Engineer: The target is a TfoX-like protein from Solirubrobacter: MAYDERVAERVRELIAVRPDVVEKRMFGGLGWMLRGNMAVGAMSTGGLLVRVEPEEVEALIREPHVGTFGREGSKPMKGFVVVEPDGLSEAEFADWVDRGCDRALSLPAK

The starting binder is a nanobody: QVQLVESGGGLVQPGGSLRLSCAASGFTVSSRVISWVRQAPGEGFEWVSSILTDGSTDDGDSAKGRFTTSRDDAKNTLYLQMSNLQPEDTGVYYCATDVPTSRKDVRLSWGQGTQVTVSS

How does it sit?

Analyst: The structures and every change in binding are computed predictions, unconfirmed by measurement. Numbering is sequential along each chain, with no antibody scheme.

The binder's CDR3 loop runs alongside target residues Thr68 to Glu72, with binder Val106 and Leu108 making backbone-to-backbone hydrogen bonds. The target's Phe27 rests among binder Ser35, Val37, Ala96 and Leu108. In CDR2, binder Ser50, Leu52 and Asp58 gather around the target's Arg25.

Engineer: The first round is D105Y, in CDR3. What happens?

Analyst: It is predicted to bind much more weakly. Binder Asp105 hydrogen-bonds to both the backbone and side chain of target Thr68. With tyrosine, no reliable pose emerges, so I can only infer that the large ring cannot replace the short carboxylate. The starting design remains the template, the best so far, on which the next swap is made.

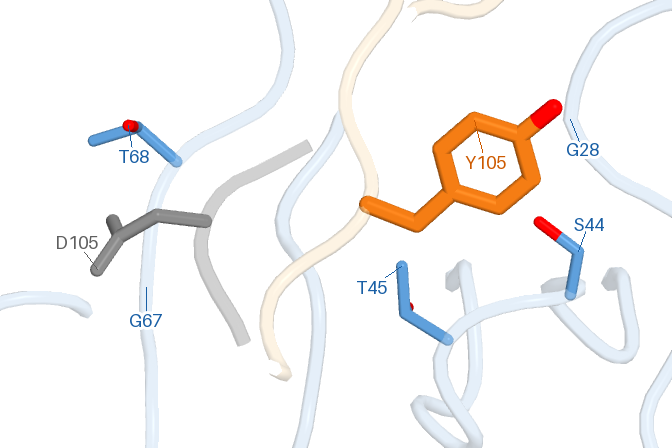
D105Y laid onto the earlier pose near target Gly67 and Thr68, with the old side chain gray, the new one orange and target residues blue. Each close-up shows one of several predicted models, with close polar atoms joined by dashes; the discussion ignores those that don't recur across predictions.

Engineer: What about D98E, also in CDR3?

Analyst: That comes out ahead in the prediction and becomes the template. Binder Asp98 only touches target Gly28. Glu98 lies against target Met43, Ser44 and Thr45, hydrogen-bonding to the backbones and hydroxyls of the latter two. The extra methylene probably brings the carboxylate within reach of those donors. The pose also shifts: binder Val33 moves from target Met26 to Ser44, and binder Ser35 switches its hydrogen bond from the backbone of target Phe27 to that of Gly28.

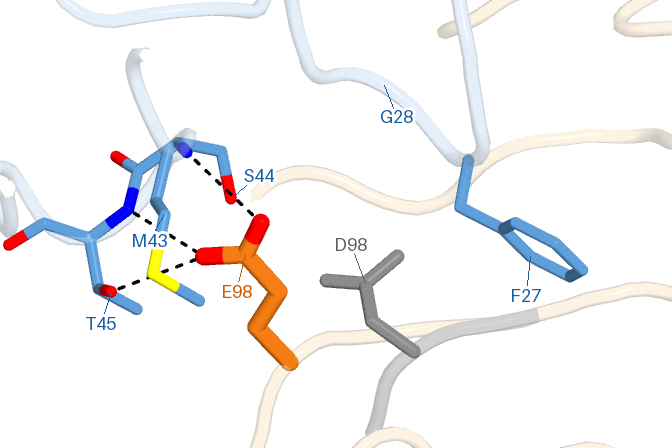
D98E with target Gly28, Met43, Ser44 and Thr45.

Engineer: And S35T, in CDR1?

Analyst: A predicted loss. Binder Ser35 bonds to the target's Gly28 backbone, whereas Thr35 touches target Phe27 and bonds to its backbone instead. Binder Leu52 and Asp58 also lose contacts with target Ala2. The added methyl may nudge the surfaces out of alignment.

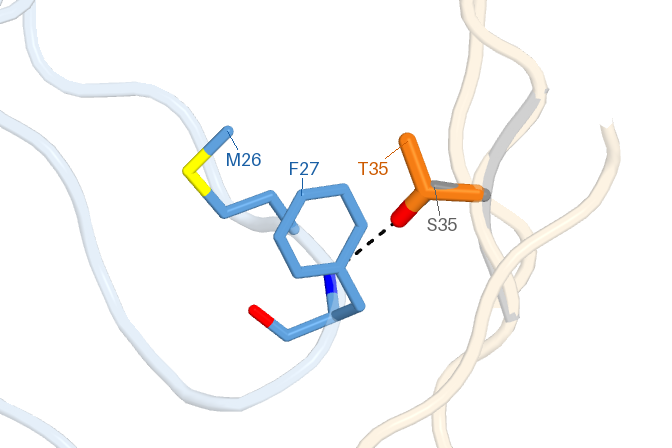
S35T near target Met26 and Phe27, with the old binder laid onto the new pose.

Engineer: How does L52H fare, in CDR2?

Analyst: It falls far behind in the prediction. In the template, binder Leu52 rests on the target's N-terminal Met1 and Ala2. His52 meets target Arg25 instead, the pose shifts, and binder Val33 leaves target Ala2 and Ser44. A polar ring seems a poor substitute for that aliphatic contact.

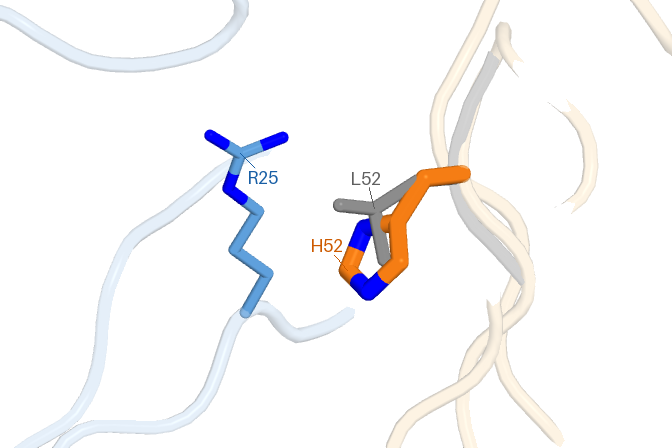
L52H beside target Arg25, with the old binder laid onto the new pose.

Engineer: And L52I at the same position?

Analyst: Predicted binding is about the same, so the template keeps leucine. Isoleucine touches the same target Met1 and Ala2, as one might expect from a side chain of equal size and similar hydrophobicity.

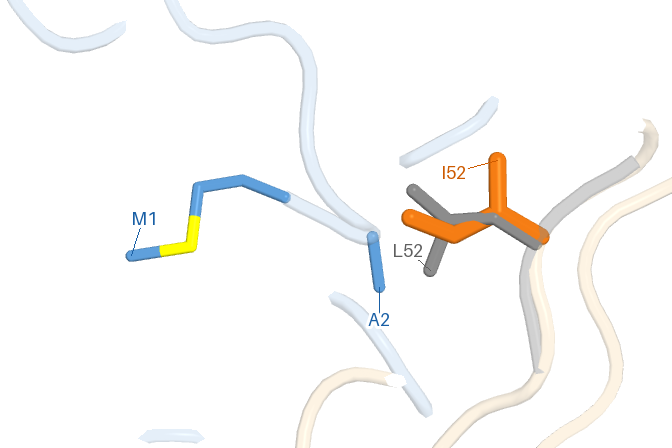
L52I with target Met1 and Ala2.

Engineer: What does S50H do, nearby in CDR2?

Analyst: It brings a large predicted loss. Binder Ser50 only grazes target Ala2, Arg25 and Gly28. His50 settles against Ala2, but binder Leu52 loses that contact, and binder Ser35 loses its bond to target Gly28. The ring probably takes up room its neighbours need.

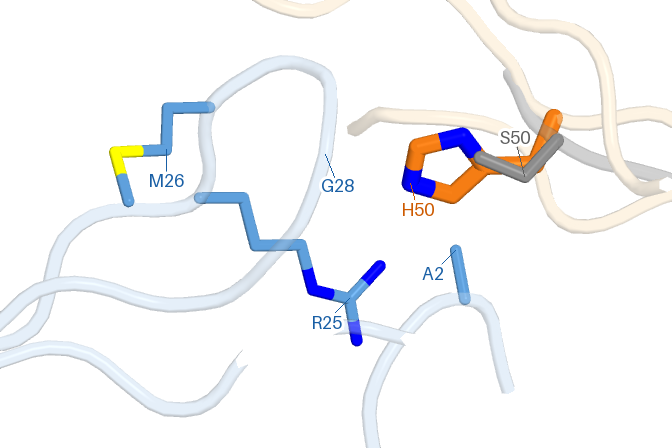
S50H among target Ala2, Arg25, Met26 and Gly28.

Engineer: Next is D58E, also in CDR2.

Analyst: This one is predicted to bind more tightly, and it joins D98E in the template. Binder Asp58 touches target Met1, hydrogen-bonds to the Ala2 backbone and forms a salt bridge with Arg25. Glu58 keeps all of that and also lies against Ala2. The longer acid seems to fit the target's N-terminus better while preserving the charge pair. Elsewhere, binder Trp110 gains a backbone hydrogen bond to target Arg71.

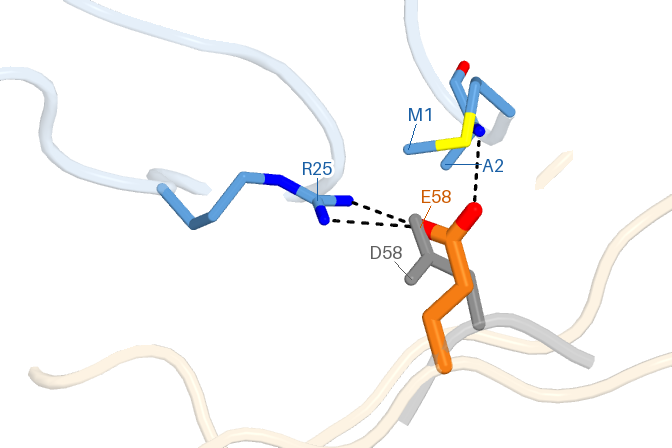
D58E with target Met1, Ala2 and Arg25.

Engineer: Back at position 50, what about S50G?

Analyst: Predicted binding is much weaker. Serine's light touches disappear, and glycine makes no lasting target contact. Farther away, binder Pro100 loses target Thr45, and binder Asp105 sits less closely against target Thr68. The contacts hardly explain so large an effect; glycine may loosen the binder's own backbone.

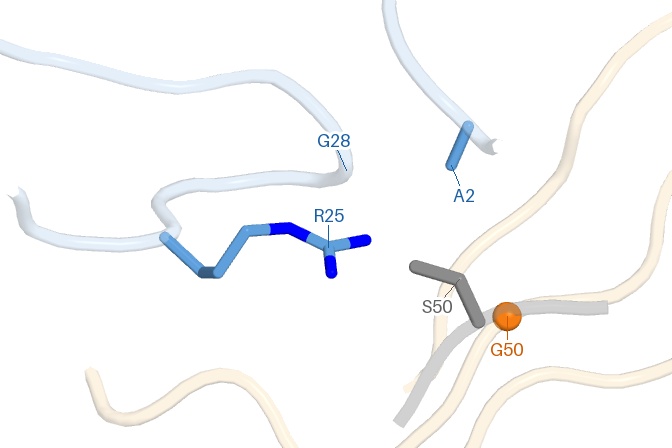
S50G near target Ala2, Arg25 and Gly28.

Engineer: How about V33Y, in CDR1?

Analyst: It comes out far behind in the prediction. Binder Val33 touches target Ala2 and Ser44, while Tyr33 keeps Ala2 and trades Ser44 for Gly28. Binder Ser35, Leu52 and Glu58 lose contacts with target Gly28, Ala2 and Met1 respectively, which suggests that the ring crowds this patch.

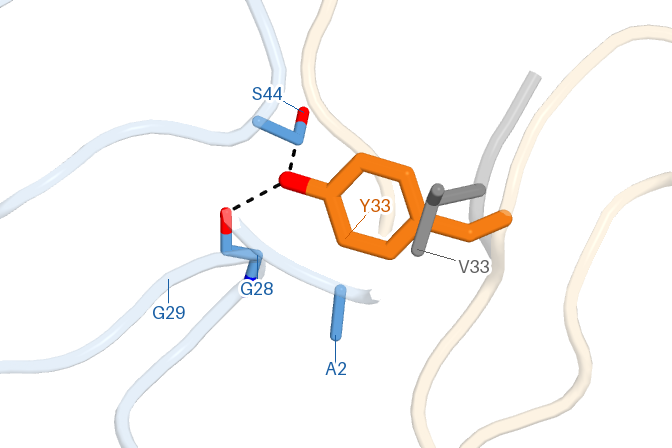
V33Y with target Ala2, Gly28, Gly29 and Ser44.

Engineer: What does the round with L52F show?

Analyst: A large loss in predicted binding. Phenylalanine touches target Met1 and Ala2 as leucine does, but binder Glu58 loses its Met1 contact and its bond to the Ala2 backbone, and binder Glu98 loses a bond to target Thr45. Taken with histidine and isoleucine, this suggests the position suits a branched aliphatic shape, and hydrophobicity alone is insufficient.

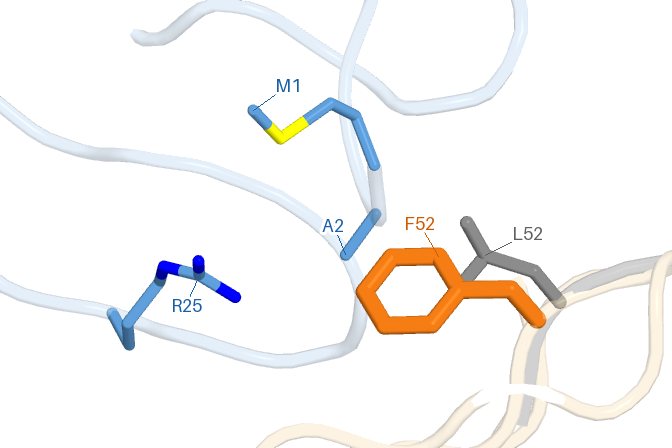
L52F with target Met1, Ala2 and Arg25.

Engineer: And L108Y, in CDR3?

Analyst: The variant is predicted to bind far more weakly. Binder Leu108 nestles against target Phe27 and Phe69. Tyrosine keeps those contacts and the backbone pairing, reaches target Met43 and hydrogen-bonds to the Gly28 backbone. Meanwhile, binder Ser35 loses both Phe27 and Gly28, and binder Val33 loses target Ser44. Tyrosine's new contacts apparently come at its neighbours' expense.

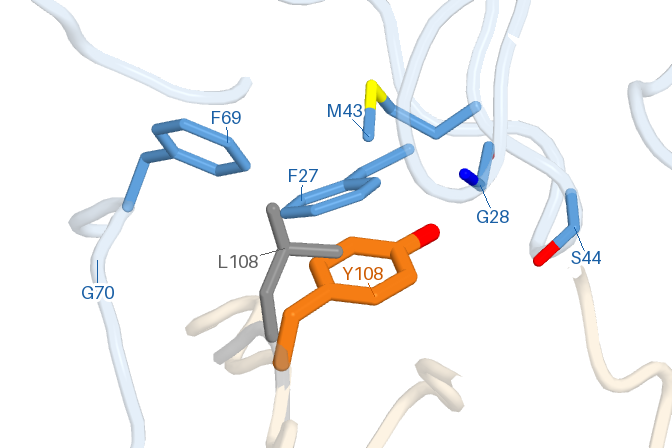
L108Y among target Phe27, Gly28, Met43 and Phe69.

Engineer: What comes of K104T, in the same loop?

Analyst: It is roughly level in the prediction, and lysine stays. Binder Lys104 hydrogen-bonds to the backbones of target Ile61, Glu63 and Val66. Threonine keeps only the Val66 bond and touches target His65 and Val66. Lysine's other bonds may be worth little, perhaps because pinning down a long, flexible side chain has a cost.

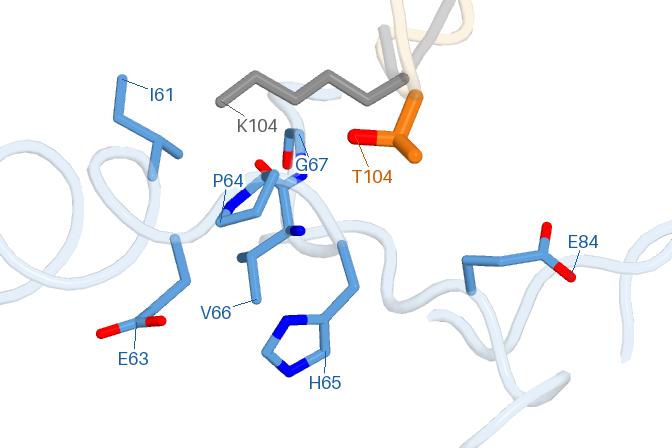
K104T beside target Ile61, Glu63, His65 and Val66.

Engineer: Returning to position 108, what about L108D?

Analyst: The prediction puts it far behind. Leucine's contacts with target Phe27 and Phe69 have no dependable counterpart to compare, because the variant's pose is uncertain. Burying a carboxylate beside those rings would likely strip away its water and offer no compensating partner.

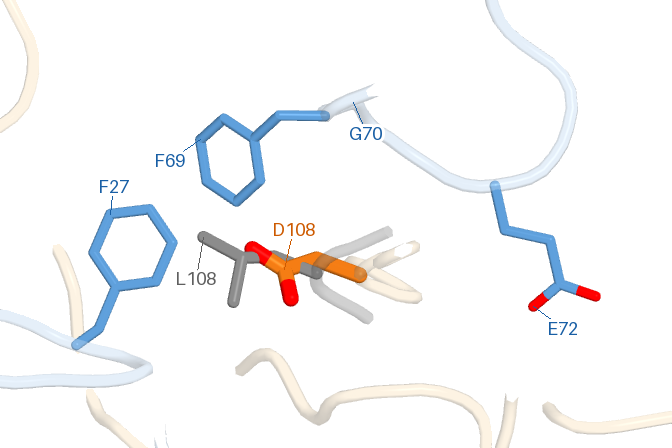
L108D with target Phe27, Phe69, Gly70 and Glu72.

Engineer: And L108W?

Analyst: Also a large predicted loss. Like leucine, tryptophan touches both target phenylalanines and keeps the backbone bonds to target Gly70 and Glu72. However, binder Ser35 loses its bond to target Gly28, and binder Asp105 and Arg107 lose close contact with target Thr68 and Arg71 respectively. As with tyrosine, excess bulk is a plausible cause.

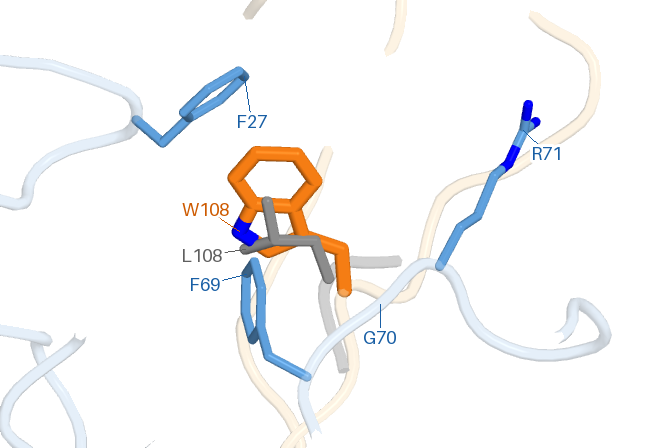
L108W with target Phe27, Phe69, Gly70 and Arg71.

Engineer: How does S35L do, back in CDR1?

Analyst: It is expected to bind much more weakly. Leucine still touches target Phe27, but it has no hydroxyl for serine's bond to the Gly28 backbone. The pose shifts, and binder Val37 comes off Phe27. Since threonine keeps a hydroxyl and also falls behind, small size probably matters here too.

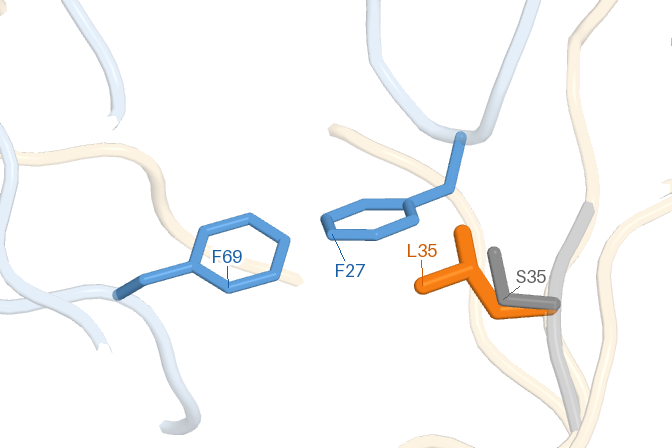
S35L near target Phe27 and Phe69, with the old binder laid onto the new pose.

Engineer: What about the swap E98M?

Analyst: It trails far behind in the prediction. Methionine keeps the contact with target Met43 but gives up all of glutamate's hydrogen bonds to Ser44 and Thr45. Together with the aspartate result, that suggests this position needs both reach and good hydrogen-bond acceptors.

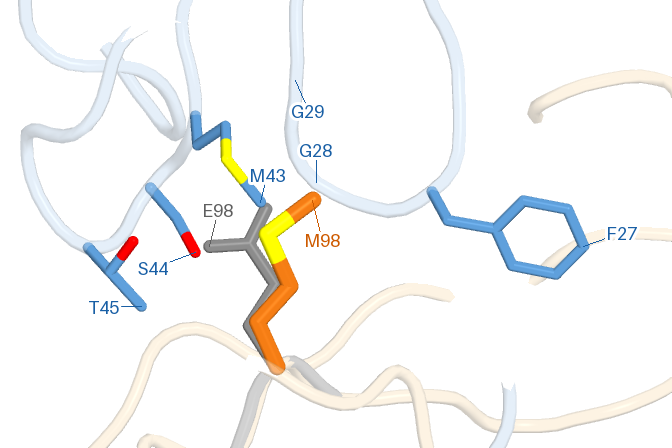
E98M with target Met43, Ser44 and Thr45.

Engineer: And P100K, in CDR3?

Analyst: That is a predicted gain, and the template takes it alongside D58E and D98E. Proline and lysine both rest on target Thr45, while binder Asp105 and Trp110 each give up a contact, so the contacts do not explain the result. Freeing the loop from proline's ring could help, as could a positive charge near acidic target residues.

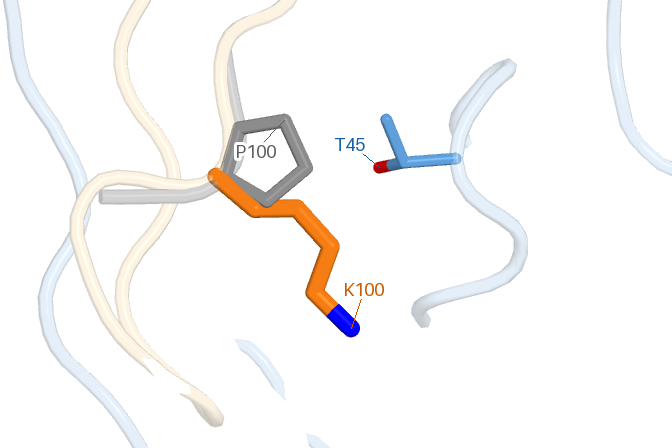
P100K beside target Thr45.

Engineer: What does S102G do, further along that loop?

Analyst: Predicted binding is essentially unchanged, and serine stays. Neither residue holds a stable contact with the target. Binder Lys100 gains a salt bridge to target Glu84, while binder Ser109 loses a hydrogen bond to target Glu72, so small rearrangements may cancel out.

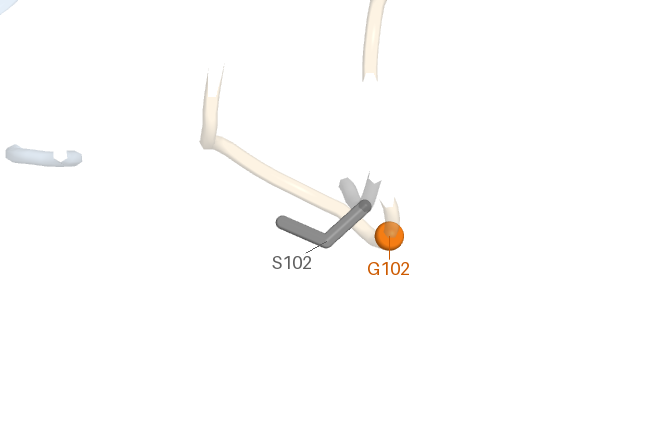
S102G, with no target residue close enough to be drawn.

Engineer: Which design is best overall?

Analyst: D58E/D98E/P100K, which is predicted to bind far more tightly than the start and has a confidently modelled interface. Its sequence is: QVQLVESGGGLVQPGGSLRLSCAASGFTVSSRVISWVRQAPGEGFEWVSSILTDGSTEDGDSAKGRFTTSRDDAKNTLYLQMSNLQPEDTGVYYCATEVKTSRKDVRLSWGQGTQVTVSS

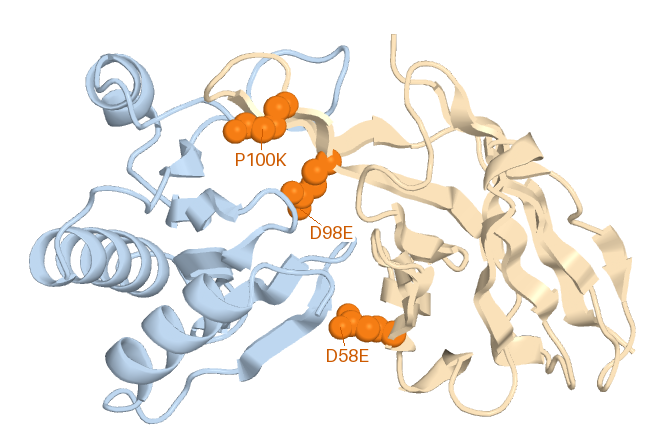
The whole final complex, with the target pale blue, the binder pale orange and the D58E/D98E/P100K side chains as orange spheres.

Engineer: So what does this target want from a binder?

Analyst: The predictions favor a CDR3 backbone paired with the target's Thr68 to Glu72 stretch, with binder Asp105 bonding to Thr68. They also favor a hydrophobic cradle for target Phe27, formed by binder Val37, Phe45, Ala96, Leu108 and Trp110. Of those, only position 108 is varied, and leucine beats both large aromatics and an acid.

Glutamate is preferred to aspartate at binder position 98, where it reaches target Ser44 and Thr45, and at 58, where it spans the target's N-terminus and Arg25. Nearby, the binder does best with modest side chains: valine at 33, leucine or isoleucine at 52, and serine at 35 and 50. Lysine is favored over proline at 100 for unclear reasons, while 102 tolerates glycine and 104 threonine.

The predictions argue against rings at binder positions 33, 50, 52, 105 and 108, extra bulk at 35, glycine at 50, methionine at 98 and aspartate at 108. A larger side chain can add contacts of its own and still fall behind, so look at what its neighbours lose as well.